Side-chain swaps in a minibinder against a mycobacterial epoxide hydrolase domain protein

The target is a limonene-1,2-epoxide hydrolase domain-containing protein from Mycobacteriaceae.

Target sequence: MAFLEDRMSGGHPSNVHPRVELVKDAFATMAALDLDGYLKFFSDDVEHVLAPLPKITGKKSLRPALARGFRACVSGLTVSPLSVVQQGDSVISDRVDIAKLGPLWVRFRIKATMKFVDDKVVFWRDSIDYLSLIGWSLRGVVGILIPSLRPQPPATG

Starting binder sequence: PPLPEVTLEEVREYIRRRSRNGLLRAGDDDDDDDDDYEEPAEYAAGNPDVVRVAARRLREELAAEREAAA

Folding the sequences together gives this model.
Amino acid sequence: MAFLEDRMSGGHPSNVHPRVELVKDAFATMAALDLDGYLKFFSDDVEHVLAPLPKITGKKSLRPALARGFRACVSGLTVSPLSVVQQGDSVISDRVDIAKLGPLWVRFRIKATMKFVDDKVVFWRDSIDYLSLIGWSLRGVVGILIPSLRPQPPATG
Amino acid sequence: PPLPEVTLEEVREYIRRRSRNGLLRAGDDDDDDDDDYEEPAEYAAGNPDVVRVAARRLREELAAEREAAA
Repeated sequence: MAFLEDRMSGGHPSNVHPRVELVKDAFATMAALDLDGYLKFFSDDVEHVLAPLPKITGKKSLRPALARGFRACVSGLTVSPLSVVQQGDSVISDRVDIAKLGPLWVRFRIKATMKFVDDKVVFWRDSIDYLSLIGWSLRGVVGILIPSLRPQPPATG
Repeated sequence: PPLPEVTLEEVREYIRRRSRNGLLRAGDDDDDDDDDYEEPAEYAAGNPDVVRVAARRLREELAAEREAAA
């Protein structure tokens, strides 16, 4: 990338990190439900954390867990990154995912922290706002039982 | 100017193939609501970032397939 001039913006970052671009590309593969394309960003010995679930170590163990999650989203998935920034040796992102899981539209506000060795992710932590998730899930369940309370489907994007 | 050597339709087909490979196919749980039948490829192709990444990946894969076939 040529940083000849800051004509592009007054604050054009001279240190825009290629890892930020890798993470944006990883989100693109996630949005496409491209499991193996998403996994290409990961080292074979990656650690993946999604609290409160146990840590998953290794791409071979991670693949079936992600496959289950991706299959659950086949009816609809929107991945909307709000920010992706390099912070020290990590990339930090904040995003909103919206997925149709069975009859429920579910919103996930997710902060992710990623660490790299070379150009591969060796650590990926997703932190979900579980209070919002529980609230929307409970409303969705009530809407199944009492249709007049059913939440509206989100707009597709 | 000629952009990628691949067309948008080829990129859509690539996205469809990639999602299918990872998911083994649609419809495994008998979810047959008509609103749920949109192809992930058609939905994803409205996102320019998805298209850019998929186009790059498709070109790389075609090159690798040529090497493997040699």

Nothing here is measured; every structure and outcome is a computed prediction.

The first candidate swaps R to L at position 18, L to V at position 24 and V to F at position 53, and predicted binding is greatly reduced. In the starting binder, R18 in helix 1 forms a salt bridge with target D34, V53 in helix 3 rests against target D25 and A28, and L24 has no lasting contact. The candidate cannot be placed reliably. Lost charge pairing or crowding by the ring could be responsible.

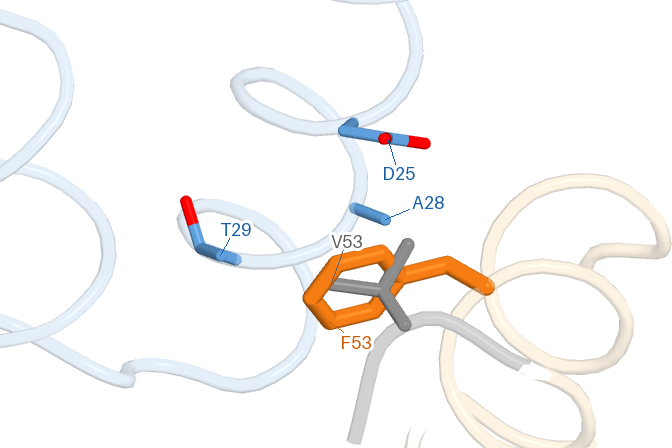
V to F at position 53 near target D25, A28 and T29, with the old side chain gray, the new one orange and target residues blue. These views use one predicted model apiece and draw its polar contacts as dashes; the text follows the consensus of the predictions, so the two can differ.

Swapping G to A at position 22, R to P at position 25 and D to R at position 49 comes out far behind in the prediction. Binder G22 only grazes target L35, R63 and A67, binder D49 grazes target A28, and binder R25 has no steady partner. No dependable complex emerges. Proline may disturb helix 1, although its effect is not isolated.

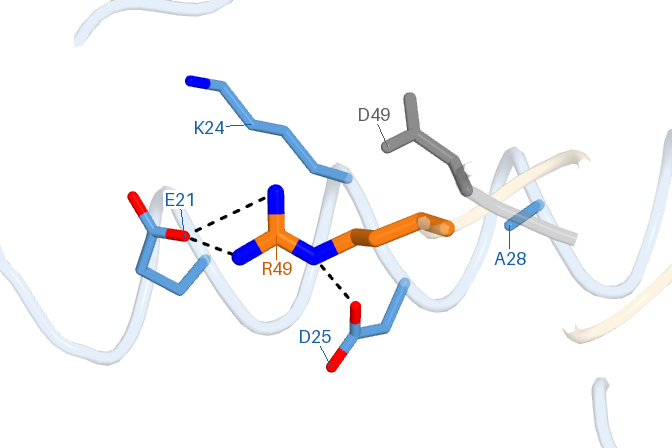
D to R at position 49, with target E21, K24, D25 and A28.

With A to L at position 54, predicted binding is improved. The alanine in helix 3 makes no steady contact, whereas leucine reaches target A28 and A32, and binder L23 gains packing against target A67. The small target alanines plausibly leave room for a longer nonpolar side chain to fill. This candidate becomes the working design.

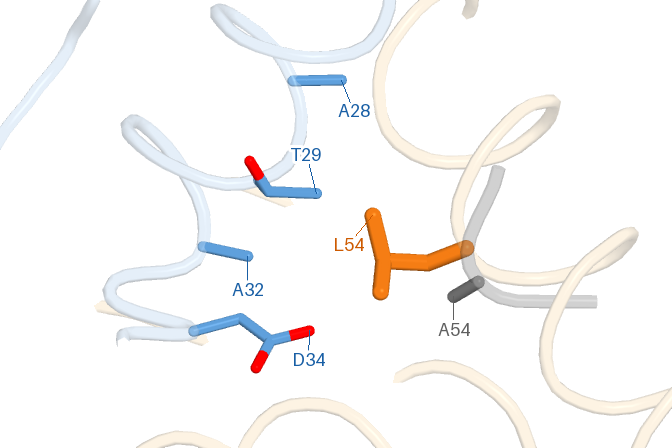
A to L at position 54, with target A28, T29, A32 and D34.

The swap of S to Y at position 19 sharply reduces predicted binding. The serine, in helix 1, lies against target L33, and with tyrosine the binder has no reliable placement. The space beside the target is probably too tight here for an aromatic ring.

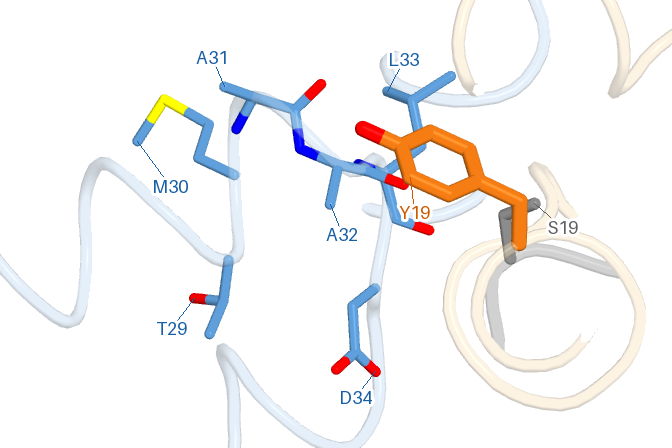
S to Y at position 19, overlaid on the earlier pose near target A32, L33 and D34.

A candidate with R to Y at position 56 falls far behind in the prediction. Binder R56 in helix 3 forms a salt bridge with target D25, while the uncharged tyrosine holds no contact. The binder shifts, and its R52 pairs with target D25, but its R25, D28 and Y37 lose contacts with target D36, R71 and V74, respectively. The original pair therefore seems to help orient the whole binder.

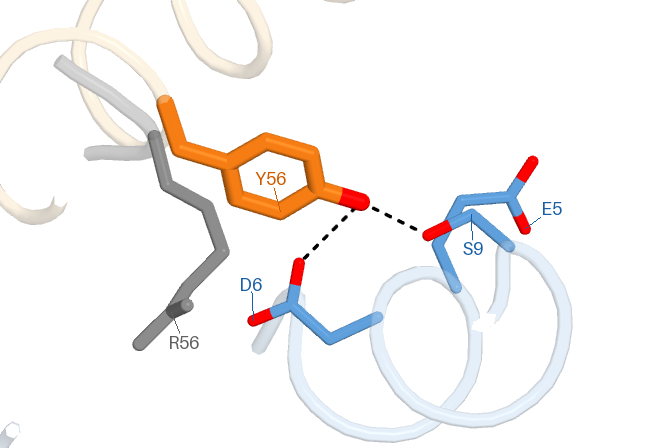
R to Y at position 56 near target E5, D6 and S9, with the old binder overlaid on the new pose.

Combining A to R at position 26, Y to R at position 37 and V to N at position 50 greatly reduces predicted binding. Binder Y37 in helix 2 and V50 in helix 3 cover target V74 and A28, respectively, and binder A26 brushes target A67 and R71. The candidate has no credible pose. Polar groups may suit those nonpolar spots poorly, and target R71 may repel an arginine at position 26.

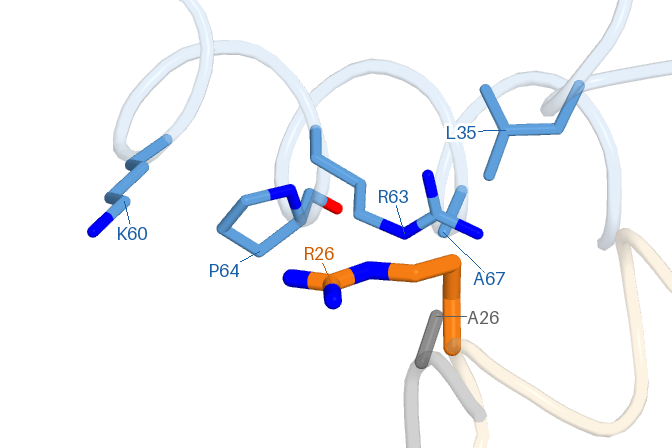
A to R at position 26, with target L35, R63, P64 and A67.

For R to F at position 18, predicted binding is reduced by a wide margin. The arginine lies along target D34 and pairs with its charge, despite the positive target K40 nearby. Phenylalanine offers bulk without charge and leaves the complex poorly defined, which suggests that the salt bridge outweighs any repulsion.

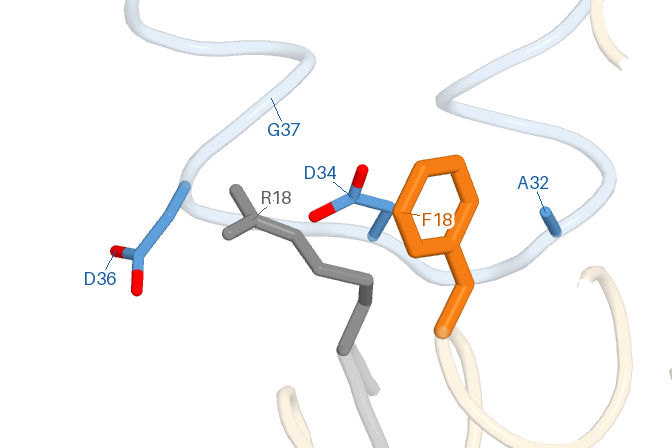
R to F at position 18, with target A32, D34, D36 and G37.

The candidate carrying D to E at position 28, Y to V at position 37 and V to M at position 50 comes out far behind in the prediction. In the working design, loop residue D28 touches target R71, while Y37 and V50 meet target V74 and A28. No trustworthy pose remains. Charge is preserved, so altered size or shape is the likelier cause, though no single swap can be blamed.

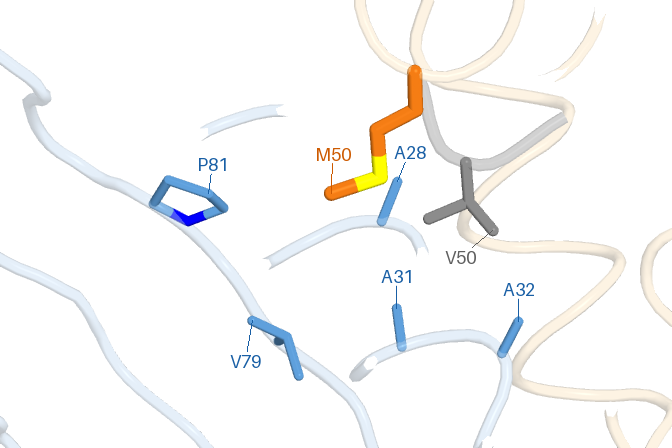
V to M at position 50, with target A28, A31, A32 and V79.

Predicted binding drops steeply with R to P at position 18. Proline cannot replace the salt bridge to target D34, and the binder finds no settled position. Proline may also distort helix 1, but the missing positive charge would account for both single swaps tried here.

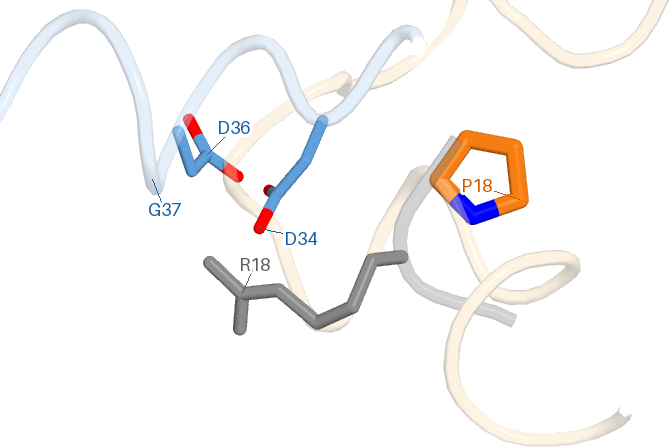
R to P at position 18, overlaid on the earlier pose near target D34, D36 and G37.

Swapping Y to L at position 43 puts the candidate far ahead in the prediction. The tyrosine in helix 2 lies against target G76, T78 and W105; leucine keeps the first two and exchanges W105 for L77. Elsewhere, binder L23 gains target L35, while binder D28 and P40 lose their packing against target R71 and L33. A compact aliphatic side chain may fit more closely against this target strand. The working design now carries L43 and L54.

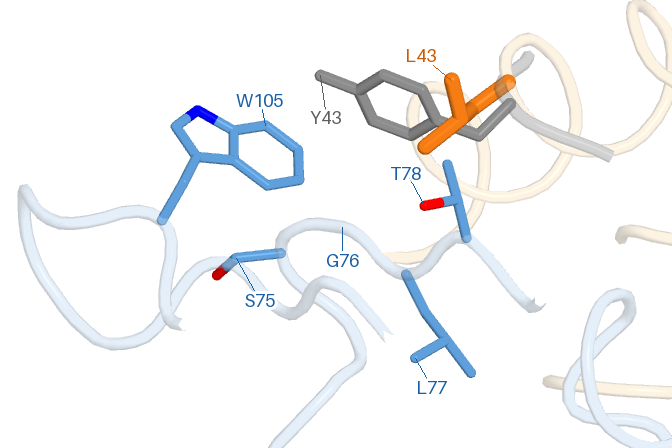
Y to L at position 43, with target G76, L77, T78 and W105.

With R to A at position 59, predicted binding is greatly reduced. Neither side chain at this helix 3 position holds a steady contact with the target, so the contacts do not explain the result.

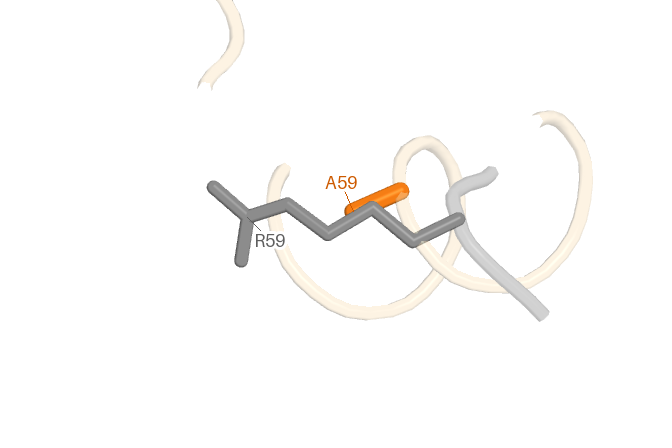
R to A at position 59, with no target residue near enough to draw.

The swap of Y to P at position 37 lands far behind in the prediction. Tyrosine covers target V74, proline makes no lasting contact, and binder L23 also loses its hold on target L35 and A67. Removing the ring, perhaps together with a backbone change in helix 2, appears to loosen packing beyond the swapped site.

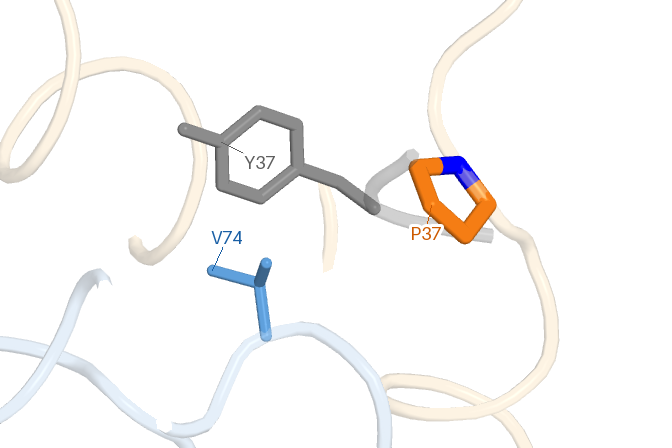
Y to P at position 37, with target V74.

Together, Y to F at position 37, L to R at position 54 and R to S at position 57 strongly reduce predicted binding. Beforehand, binder Y37 meets target V74, binder L54 meets target A32, and binder R57 in helix 3 hydrogen-bonds to the backbone of target G37 while resting on target F41. Afterwards the pose is uncertain. A charge in the nonpolar site of L54 is one plausible cause.

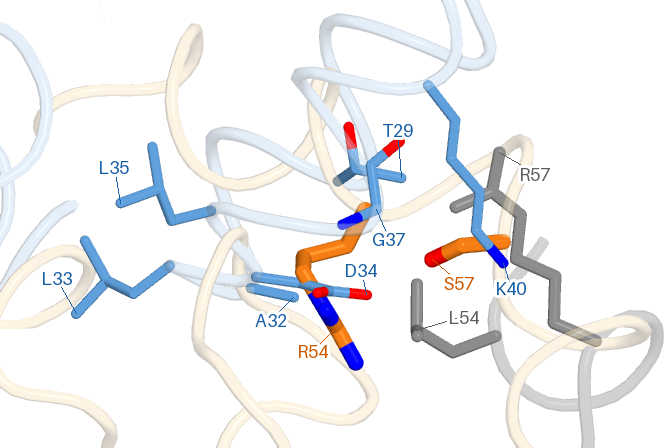
R to S at position 57 and L to R at position 54, overlaid on the earlier pose near target A32, D34, G37 and K40.

A candidate with N to M at position 47 comes out far behind in the prediction. The asparagine sits in a binder loop and only skims target V79, yet methionine leaves no reliable complex. So slight a contact does not explain the loss; the loop may need a small polar residue to keep its shape.

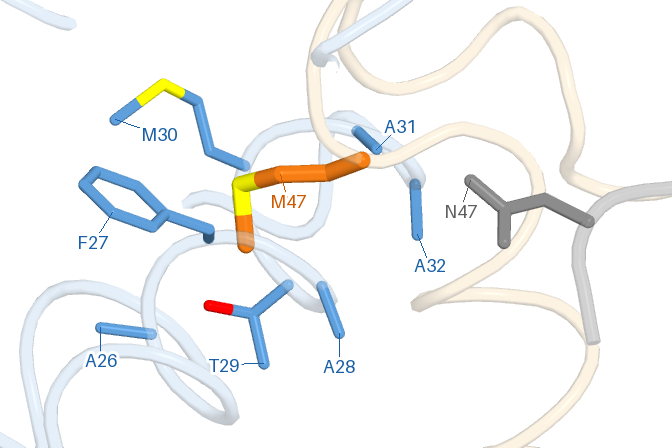
N to M at position 47, overlaid on the earlier pose near target A28, A31 and A32.

When L to Q at position 54, R to S at position 57 and L to F at position 58 are combined, predicted binding is greatly reduced. These helix 3 swaps remove the leucine against target A32 and the arginine against target G37 and F41, while binder L58 has no steady contact to lose. The candidate cannot be positioned with confidence. Lost interface packing or disruption within the binder could each contribute.

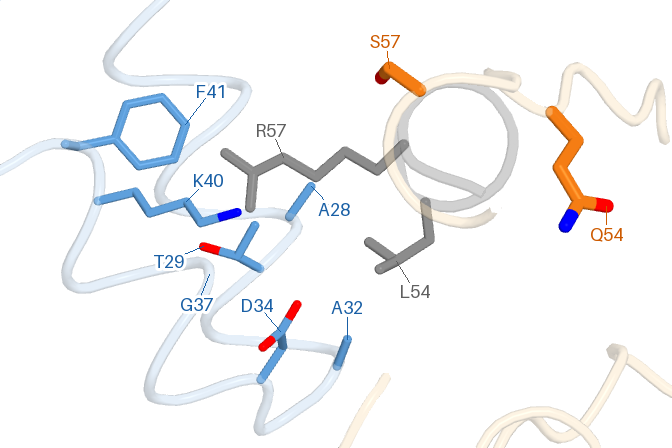
R to S at position 57 and L to Q at position 54, overlaid on the earlier pose near target A28, A32, G37 and F41.

On its own, R to S at position 57 leaves predicted binding essentially unchanged. Serine gives up the hydrogen bond to target G37 and the packing against target F41, so both appear dispensable. The two earlier candidates containing this swap probably suffer from their other changes, with the polar replacement of binder L54 a shared but unproven suspect. The working design keeps R57.

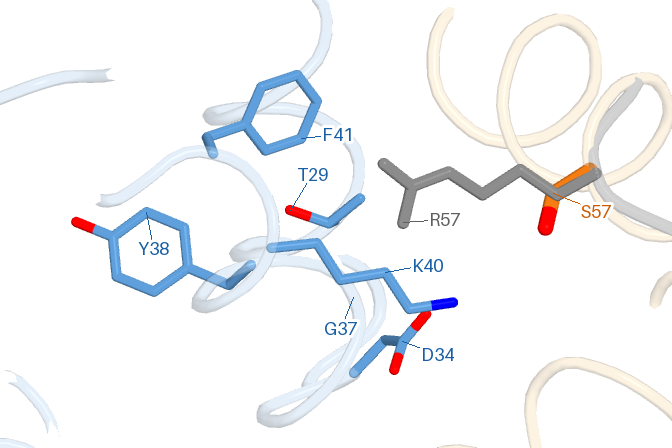
R to S at position 57, with target G37, K40 and F41.

Swapping R to Q at position 18, L to M at position 23 and Y to F at position 37 leaves the candidate far behind in the prediction. In the working design, L23 in helix 1 nestles among target L35, A67, F70 and R71, while binder R18 and Y37 engage target D34 and V74. No convincing pose survives. Losing the charge at position 18 fits the earlier results, but the other swaps may share the blame.

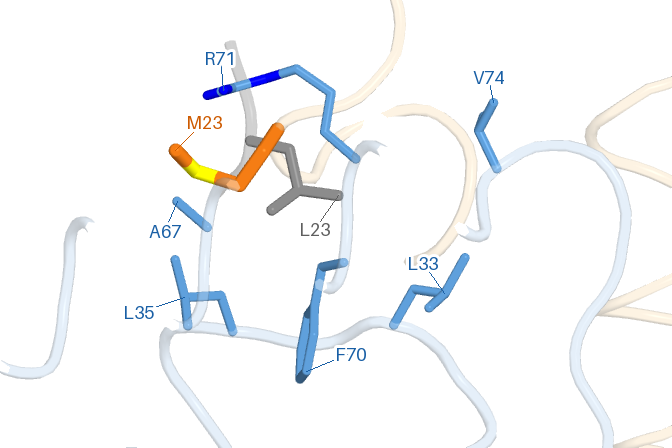
L to M at position 23, with target L35, A67, F70 and R71.

With L to R at position 24, D to L at position 32 and P to N at position 40, predicted binding is improved. Position 24 has no steady contact before or after. In the binder loop, L32 lies against target R71, where aspartate had no lasting partner. In helix 2, P40 touches target V74, whereas N40 hydrogen-bonds to the backbone of target A31 and L77 and rests against target L33 and G76.

Binder D31 and E39 also gain salt bridges to target R71 and K100, and binder D28 meets target A67. In exchange, binder G22 loses a backbone hydrogen bond to target R63, and binder L23 loses target L35 and F70. The asparagine's hydrogen bonds and the added loop packing are plausible sources of the gain, but neither is tested alone. All three swaps enter the working design.

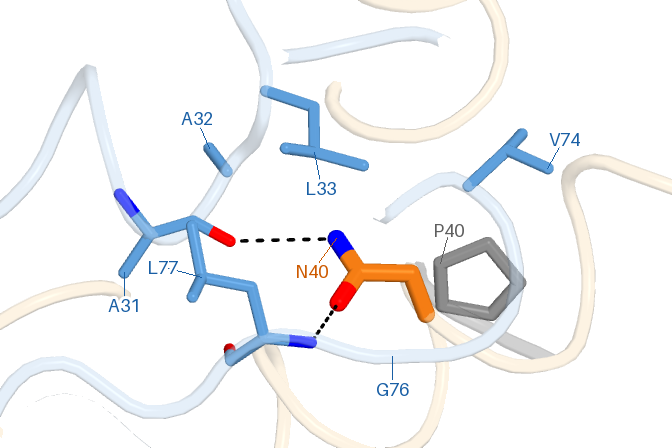
P to N at position 40, with target A31, L33, V74, G76 and L77.

This candidate is the best overall and comes out far ahead of the start in the prediction, with a confidently modelled interface. Its new residues are R24, L32, N40, L43 and L54.

Final binder sequence: PPLPEVTLEEVREYIRRRSRNGLRRAGDDDDLDDDDYEENAELAAGNPDVVRVLARRLREELAAEREAAA

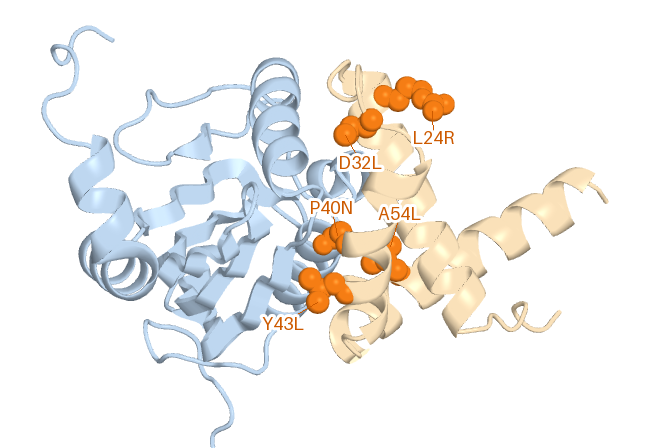
The whole final complex, with the target pale blue, the binder pale orange and side chains that differ from the start as orange spheres.

The predictions favor a binder that combines nonpolar packing with positive charges facing the target's aspartates. Single swaps support leucine at position 43 against target G76 and L77, leucine at 54 against target A32, tyrosine at 37 over target V74, and arginines at 18 and 56 paired with target D34 and D25. Position 19, beside target L33, appears to need a small side chain. Asparagine at 40 against the target backbone and leucine at 32 against target R71 are favored only as a group with arginine at 24. Binder L23, V50 and V53 add nonpolar contacts whose separate value is untested, while position 57 tolerates serine.

The predictions disfavor removing the charge at 18 or 56, a bulky ring at 19, proline at 18 or 37 and, less certainly, polar side chains at 54. They also favor keeping binder N47 and R59, whose replacement is costly even though they make little or no contact with the target.